Mutating a nanobody against a Paenibacillus acetyltransferase

The target is a GNAT superfamily N-acetyltransferase from Paenibacillus: MNKTERRSLIASLERLAVHTWPALTAHPYADWLVRVSEGTTKRANSVWTSTYGTIPNNPAWLEEVRNSYRRQDLPLIIQISEASPDGLDPMLEGLSFVKEGESTVMIADIEQMMELTSPAKELPLQYTVQDEHDRIWLTDFLEAEDYGAHTYDFYNRVLAGIQSPKGFVSMHRDQRTAALGTSVIQGDWAALLNVVVHPSMRRQGLGRSLLHQLARWSLDQGAVRMYLQVVESNTAAVRLYQSAGFRPLYKYHYRREILA

The starting nanobody, numbered sequentially rather than by an antibody scheme, is: QVQLVESGGGMVQPGGSLRLSCAASGFTFSNSEMSWVRRAPGKGPEWVSTISGSGGSTSYADSVKGRFTISRDNAKNTLYLQMNSLKPEDTALYYCARIGSKGDQWVRPHWGQGTQVTVSS

Computed backbone of the complex, before any changes:
């Protein structure tokens, strides 16, 4: 893949990714998107800047975007990728914004995923796929991720806000939820989200089995490639995705304004 | 309640080394991204370094890259900053900070009291 093709692909995936985790409110600022969602998740509470554009010419731009978050008593967080304006990340570092949340966007061919995740032996697992999440799916997801119950309302609203066709997978072992995941179909692409194996059931091949089911469902929906975001420090997840045929395409991080 | 207690500061000559420690309590340490932030005399806070909850990802300000190493021991709930090739410009009050939590969860930062590092001949 040449540099022009890679740049075009990154731009396309960044635009698609805005819609797989829709902020509760969002408004444009120049060619950027100011996303505000009451403080739950950085992705839904940060300025998206991945346009291959330039820093806004307005000398007050930083104060203006800061005010969107200040009105909600939230810190200013700006998402940075290689598609962000040149000079933006060094500028924010010079203003002592904290670099955090380093993540990799990975891509895979679904047919290759199907081959690489095909089990040598069928496991005694039951799975379901739903077109929408329900209270049980979401409660099980939050428990498996060890997220607080107070986050339920946010996740419920964000997942409901996904407009593209979506599939919510639950995998069960012995009538207990063992793993969950989401796939969102956007043309030839499927976005993987919310992939989690229950902590009590890890290291039993369930992640591989979940990816196989997500890949199968996505292929049946007409997708041919998948993408995902993974925090770089989650080495177990990174290894799992690589074994399933995912390869890194680009990285992003967040810059958070610190308060004394 | 969250507590962050820094130690290991002191006076050192240019070119010297120091190792800072931060004892953490009152939260699940291994789930939190942690940072070092410093404040030089007469200046505002300056980000120094960040480490992920697992310790698998680190980042550094350009001014310290190659000289400072952030690390953590999750069994001891302790964050470290190894500072080598110290310069007078590194003179500051160094703070340990809890910045984020596991996954995409946003967490308001918490600060320690700071430990003084002075680099002078």
């Amino acid at each position: 893949m040449n540099k022009t093709e890679r740049r075009s692909l990154i731009a396309s995936l960044e635009r698609l990714a805005v819609h797989t985790w829709p902020a509760l409110t969002a408004h444009p600022y120049a060619d950027w998107l100011v996303r505000v969602s009451e403080g739950t998740t950085k992705r839904a509470n940060s300025v998206w800047t991945s346009t291959y554009g330039t820093i806004p010419n307005n000398p007050a731009w930083l104060e203006e975007v800061r005010n969107s978050y200040r009105r909600q008593d939230l810190p200013l967080i700006i998402q940075i990728s290689e598609a962000s304006p040149d000079g933006l990340d060094p500028m924010l570092e010079g203003l002592s914004f904290v670099k955090e949340g380093e993540s990799t966007v990975m891509i895979a061919d679904i047919e290759q995923m199907m081959e690489l995740t095909s089990p040598a032996k069928e496991l005694p697992l039951q799975y379901t796929v739903q077109d929408e999440h329900d209270r049980i799916w979401l409660t099980d997801f939050l428990e498996a991720e060890d997220y607080g119950a107070h986050t339920y309302d946010f996740y419920n609203r964000v997942l409901a806000g996904i407009q593209s066709p979506k599939g919510f997978v639950s995998m069960h072992r012995d009538q207990r939820t063992a793993a969950l995941g989401t796939s969102v179909i956007q043309g030839d692409w499927a976005a993987l989200l919310n992939v989690v194996v229950h902590p009590s059931m890890r290291r039993q091949g369930l992640g591989r089995s979940l990816l196989h089911q997500l890949a199968r469902w996505s292929l049946d929906q007409g997708a041919v490639r998948m993408y995902l975001q993974v925090v770089e420090s989650n080495t177990a997840a990174v290894r799992l995705y690589q074994s399933a045929g995912f390869r890194p395409l680009y990285k992003y991080h967040y810059r958070r304004e610190i308060l004394a | 309640q969250v507590q962050l207690v820094e130690s290991g500061g002191g006076m050192v000559q240019p070119g010297g080394s120091l190792r800072l420690s931060c004892a953490a309590s009152g939260f699940t340490f291994s789930n939190s991204e942690m940072s070092w932030v410093r404040r030089a005399p007469g200046k505002g806070p300056e980000w120094v370094s960040t480490i992920s909850g697992s310790g698998g990802s680190t980042s550094y300000a350009d001014s310290v890259k190659g000289r400072f190493t952030i690390s953590r021991d999750n069994a001891k709930n302790t964050l470290y900053l190894q500072m080598n090739s110290l310069k007078p410009e590194d003179t500051a009050l160094y703070y340990c900070a809890r910045i984020g939590s596991k996954g995409d969860q946003w967490v308001r930062p918490h600060w320690g009291q700071g430990t003084q590092v002075t680099v002078s001949s």

All structures and binding effects here are computer predictions, not measurements.

Step 1 mutates binder Asp104 to Ser and Pro109 to Trp, both in CDR3, and predicted binding is greatly reduced. Asp104 originally grazes target Thr41 and Tyr147, and Pro109 grazes target Arg256. The variant cannot be placed reliably, and such light contacts do not explain the loss. The starting sequence remains the working design.

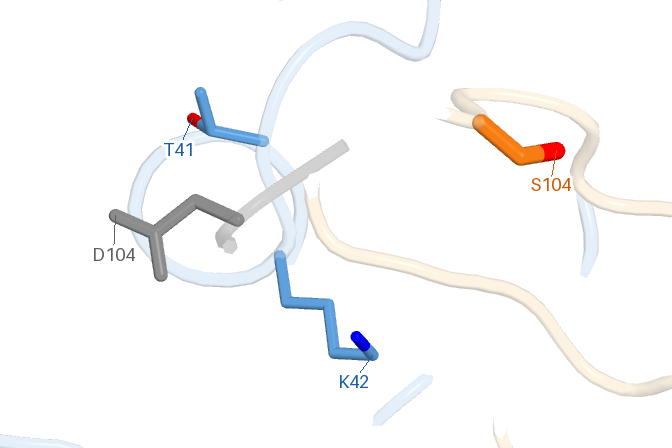
Asp104 to Ser, overlaid on the earlier pose near target Thr41 and Lys42, with the old side chain gray, the new one orange and target residues blue. In every panel, a dashed line is a polar contact in that particular model; the text goes by what most predictions agree on, which may be fewer bonds.

Step 2 mutates Ser52 to Gln and Gly53 to Tyr in CDR2, and Arg108 to Glu in CDR3. The variant comes out ahead in the prediction and becomes the working design. Where Ser52 only brushes target Ser233, the longer glutamine rests against it and hydrogen-bonds to the backbones of target Glu102 and Ser233. Tyr53 makes light contact nearby, and binder Ser54 gains hydrogen bonds to Ser233. Position 108 loses its salt bridge to target Asp73, a loss the CDR2 gains plausibly outweigh.

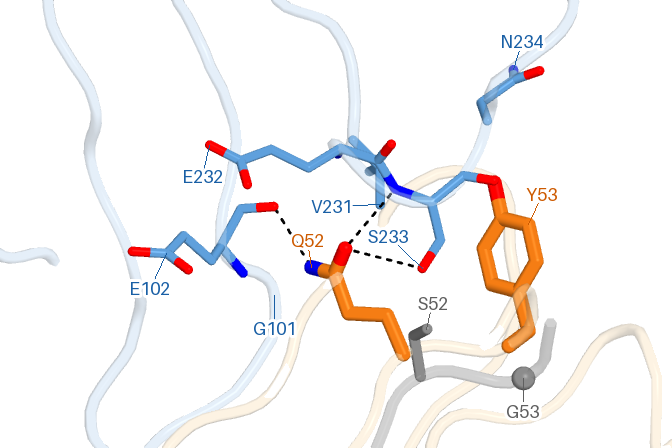
Ser52 to Gln and Gly53 to Tyr, with target Glu102, Ser233 and Asn234.

Step 3, Ser54 to Asn with Trp106 to Ser, is expected to enhance affinity, and both mutations are kept. Asn54 still hydrogen-bonds to the backbone of target Ser233. In CDR3, Trp106 spreads across target Gly39, Lys42, Pro75, Ile77 and Arg256, whereas serine hydrogen-bonds to Arg256 and pairs its backbone with that of target Thr40. Binder Gln105 also gains a backbone hydrogen bond to Lys42, suggesting that less bulk lets the loop settle.

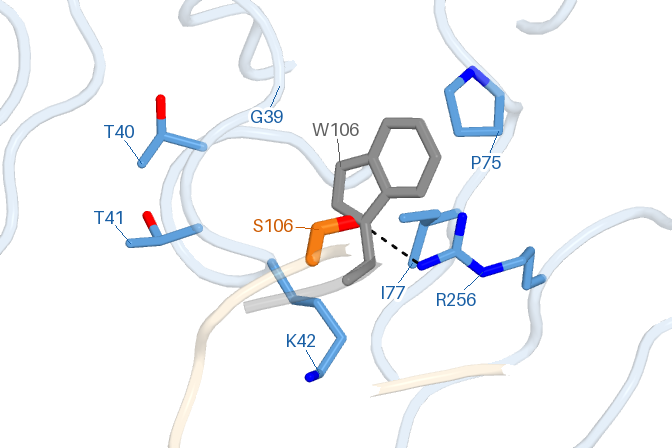
Trp106 to Ser, with target Thr40, Lys42 and Arg256.

Step 4 mutates Asn54 to Leu, Ile99 to His and Gln105 to Ser. Computed binding goes down sharply, so all are discarded. In the working design, Asn54 bonds to target Ser233, Ile99 lies against target Val98 and Glu100, and Gln105 contacts target Tyr147 while hydrogen-bonding to Tyr155. Each mutation could disturb these contacts, but no dependable pose shows which matters.

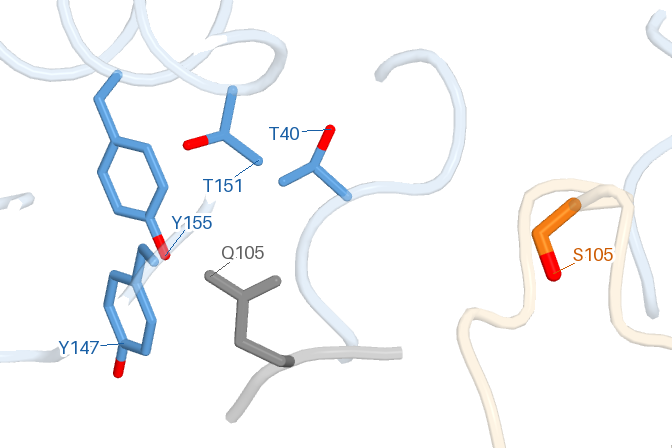
Gln105 to Ser, overlaid on the earlier pose near target Tyr147 and Tyr155.

Step 5, Asn54 to Ser with Gln105 to Leu, comes out far behind in the prediction and is dropped. Ser54 retains a bond to the backbone of target Ser233. Leu105 nestles among target Thr40, Tyr147, Thr151 and Tyr155, but its hydrocarbon side chain cannot replace glutamine's hydrogen bond to Tyr155. That bond may be worth more than the added packing.

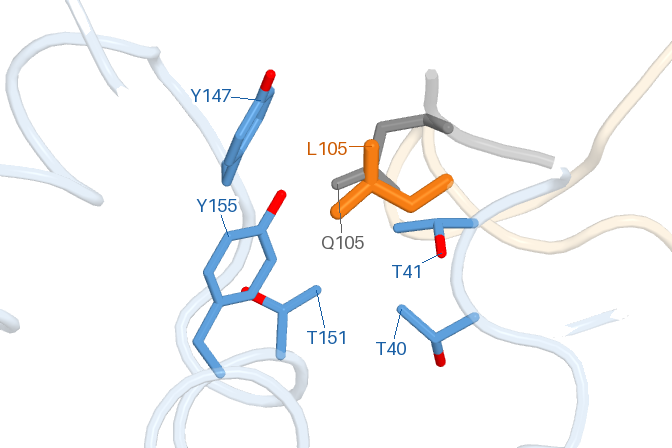
Gln105 to Leu, with target Thr40, Tyr147, Thr151 and Tyr155.

Step 6 mutates Ser59 to Gly, Gly100 to Thr and Asp104 to Arg. Predicted binding is greatly reduced, and the working design stands. By now binder Asp104 sits against target Thr41, Lys42 and Arg43, hydrogen-bonding to that backbone and to target Tyr254. A long, positive arginine probably suits this site poorly. However, the variant has no reliable pose, and it also removes the Ser59 side chain that meets target Lys99.

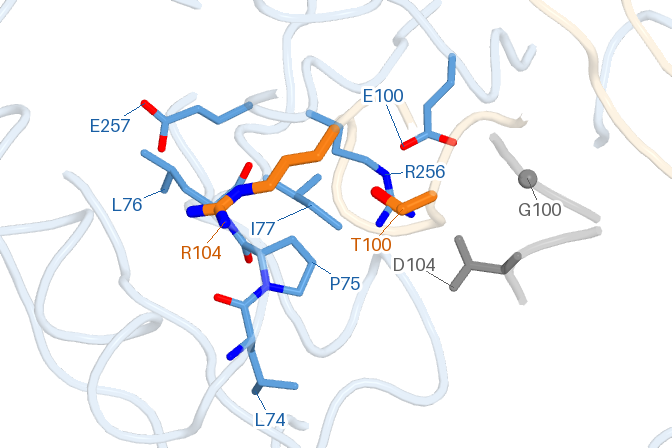
Asp104 to Arg and Gly100 to Thr, overlaid on the earlier pose, with target Pro75, Ile77, Glu100 and Arg256.

Step 7 mutates only Gly100 to Ala, which is expected to reduce affinity and is not kept. Both residues merely skim target Glu100, but hydrogen bonds vanish elsewhere, from binder Ser57 to target Glu232 and from binder Val107 to target Arg256. Glycine may permit a CDR3 shape that alanine disfavors.

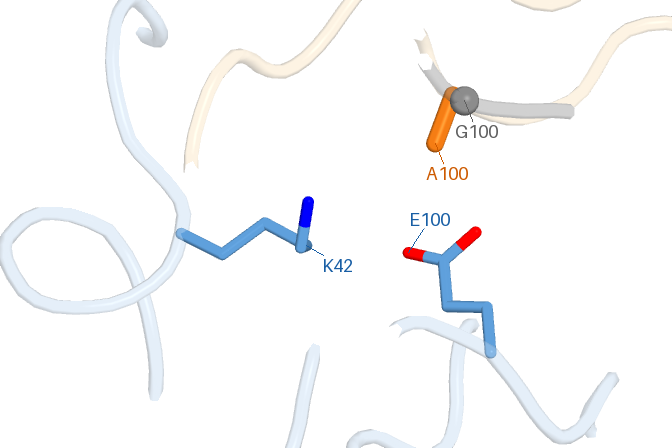
Gly100 to Ala, with target Lys42 and Glu100.

Step 8 reverts Gln52 to Ser and Ser106 to Trp. Computed binding goes down steeply, and neither is retained. Position 52 loses its hydrogen bonds to target Glu102 and Ser233. Tryptophan regains broad contact but gives up the bonds to target Thr40 and Arg256. Either loss could account for the result.

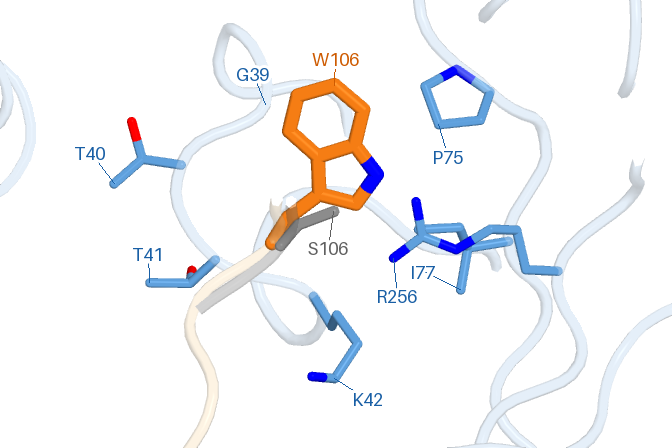
Ser106 to Trp, with target Thr40, Lys42, Pro75 and Arg256.

Step 9 mutates Ser57 to Val and Ser106 to Leu. Predicted binding is improved, and both join the working design. In CDR2, Val57 trades hydrogen bonds to target Glu102 and Glu232 for packing against them and Ser233. Leu106 loses the bond to target Arg256, but keeps the backbone pairing with Thr40 and fits against target Gly39, Thr41, Lys42 and Ile77. Leucine may offer a useful middle size, adding contact while allowing the pairing that tryptophan lacks.

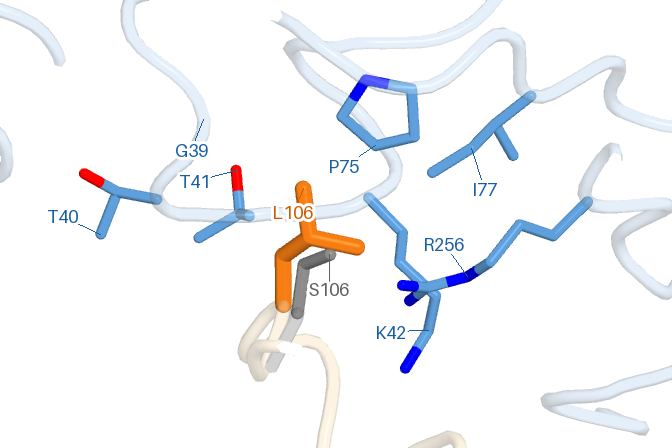
Ser106 to Leu, with target Gly39, Thr40, Thr41, Lys42 and Ile77.

Step 10, Tyr53 to Arg with Leu106 to Gln, comes out far behind in the prediction and is set aside. In the working design, Tyr53 leans on target Ser233 and hydrogen-bonds to the backbone of Asn234, while Leu106 covers the target loop around Thr40. More polar replacements may pack less well, though the variant's placement is too uncertain to tell.

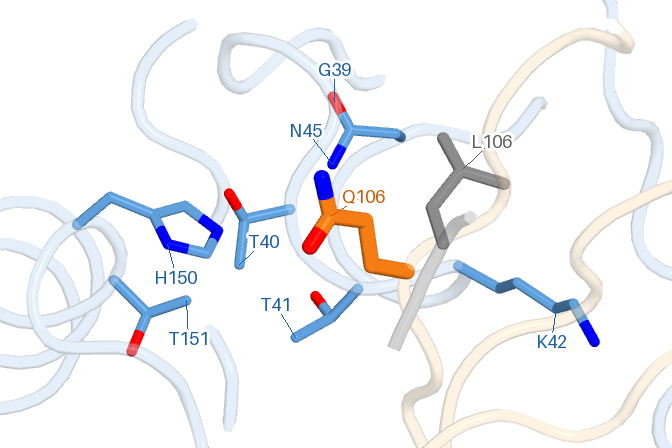
Leu106 to Gln, with target Gly39, Thr40, Lys42 and Asn45.

Step 11 mutates Gly103 to Ala and Pro109 to Gly in CDR3. The pair is expected to reduce affinity greatly and is rejected. Gly103 makes a backbone hydrogen bond to target Lys42, whereas alanine only brushes target Asp146, Tyr147 and Gly148. Binder Asp104 also loses its bond to target Arg43. Position 109 hardly meets the target either way, so altered loop geometry is a reasonable explanation.

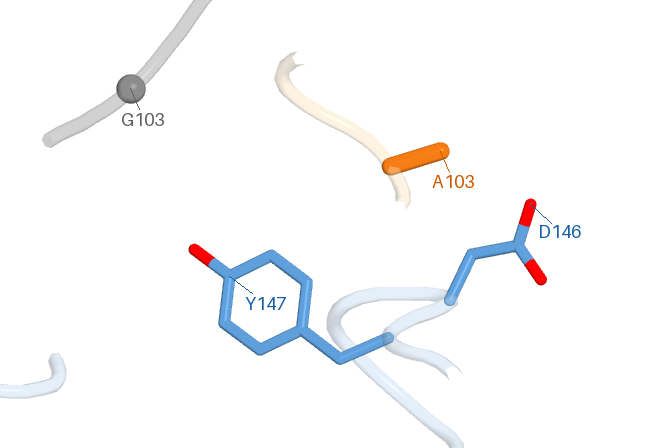
Gly103 to Ala, with the old binder overlaid on the new pose near target Asp146 and Tyr147.

Step 12 reverts Tyr53 to Gly, and computed binding goes down, so tyrosine stays. Glycine scarcely reaches target Ser233 and makes no bond to Asn234, while binder Asn54, Asp104 and Gln105 also lose contacts. This single mutation supports a contribution from tyrosine itself, perhaps through steadying the whole pose.

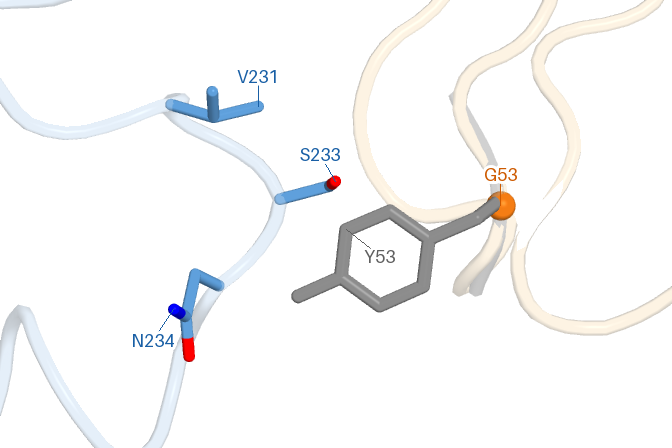
Tyr53 to Gly, with target Val231, Ser233 and Asn234.

Step 13 mutates Tyr53 to Arg and Val107 to Ile. Predicted binding is reduced, leaving the working design as it is. Ile107 preserves the backbone hydrogen bond to target Arg256. Arg53, like glycine, loses the close fit to target Ser233 and the bond to Asn234, suggesting that length cannot replace the ring. Binder Gly103 and Asp104 also lose backbone bonds to target Lys42, so the CDR3 mutation may share responsibility.

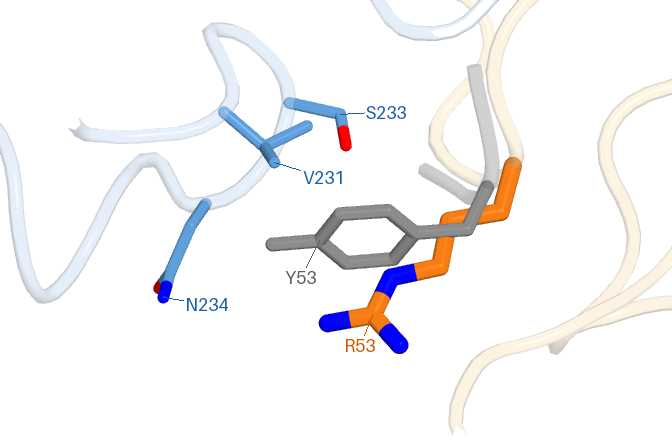
Tyr53 to Arg, with target Val231, Ser233 and Asn234.

Step 14 reverts Asn54 to Ser, which comes out ahead in the prediction and is kept. Both residues touch and hydrogen-bond to target Ser233, but serine also engages it through its own backbone, so the shorter residue may fit this CDR2 better. This points to Gln105 to Leu as the likely problem in step 5, although the surrounding sequence has since changed.

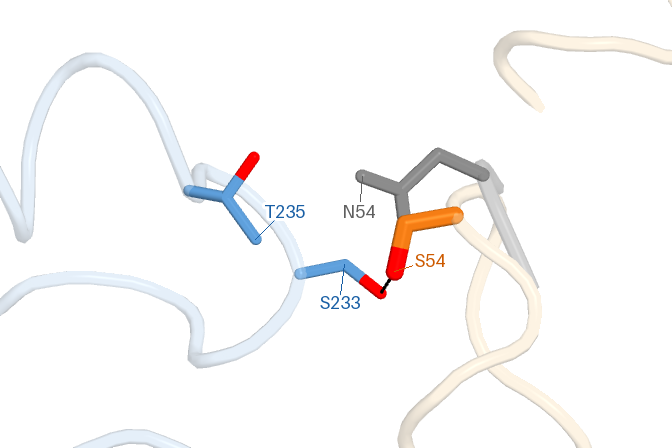
Asn54 to Ser, with target Ser233 and Thr235.

Step 15 mutates Gly55 to Met, Ile99 to Lys and Asp104 to Gln. Computed binding goes down sharply, and none is adopted. No trustworthy pose emerges, so the causes are uncertain. Gly55 only grazes target Ser233, but Lys99 would bring charge beside target Val98, and Gln104 would lengthen and neutralize a side chain that bonds to the target backbone at Lys42 and Arg43.

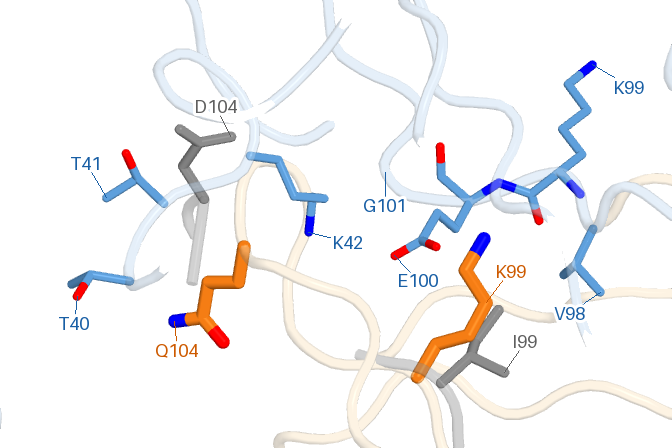
Asp104 to Gln and Ile99 to Lys, overlaid on the earlier pose, with target Lys42, Val98 and Glu100.

Step 16, Ser59 to Tyr with Asp104 to Thr, is expected to reduce affinity greatly and is discarded. Tyr59 extends its contact from target Lys99 to Glu100 and Glu102. Thr104 keeps the backbone pairing with target Lys42, but loses aspartate's side-chain bonds to Tyr254 and the Lys42 and Arg43 backbone. The added aromatic contact apparently cannot make up for that network.

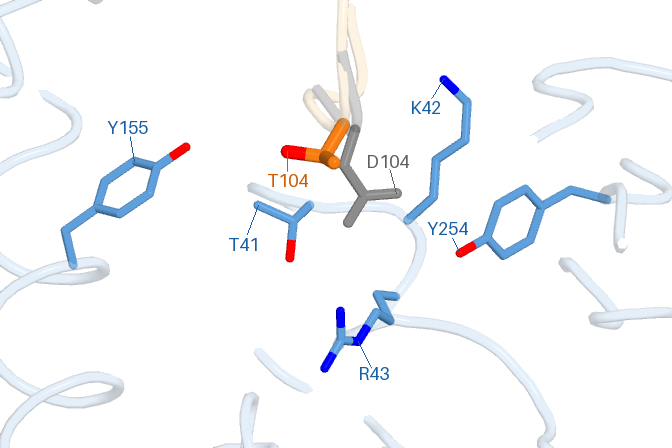
Asp104 to Thr, with target Lys42, Arg43 and Tyr254.

The best design is the one from step 14, carrying Ser52 to Gln, Gly53 to Tyr, Ser57 to Val, Trp106 to Leu and Arg108 to Glu. It comes out far ahead of the start in the prediction, with a confidently modelled interface.

Its sequence is: QVQLVESGGGMVQPGGSLRLSCAASGFTFSNSEMSWVRRAPGKGPEWVSTIQYSGGVTSYADSVKGRFTISRDNAKNTLYLQMNSLKPEDTALYYCARIGSKGDQLVEPHWGQGTQVTVSS

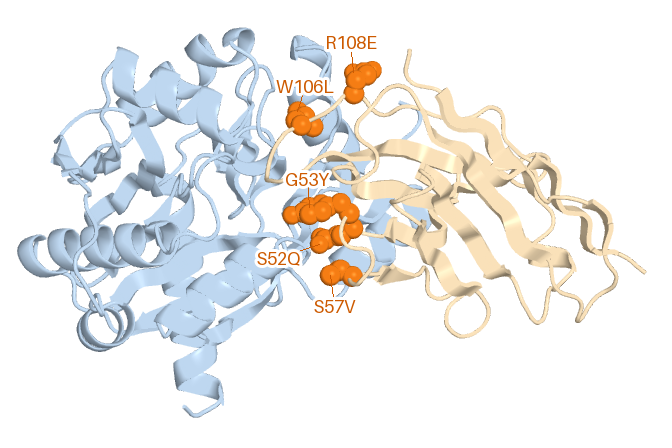
The final complex, with the target pale blue, the binder pale orange and side chains that differ from the start as orange spheres.

Against this target, the predictions favor a CDR2 gathered around target Ser233: a long hydrogen-bonding glutamine at 52, tyrosine at 53, a small serine at 54 and a compact valine at 57. In CDR3 they favor aspartate at 104 for the target backbone at Lys42 and Arg43, glutamine at 105 for target Tyr155, and medium-sized hydrophobic residues at 99 and 106. Binder framework residues Val37, Pro45, Trp47 and Trp111 supply further contact but are never varied.

The predictions disfavor replacing Asp104 or Tyr53, enlarging Gly100 or Gly103, and placing tryptophan or glutamine at 106. Only positions 53, 54 and 100 are tested alone, so the other preferences remain inferences from combined mutations.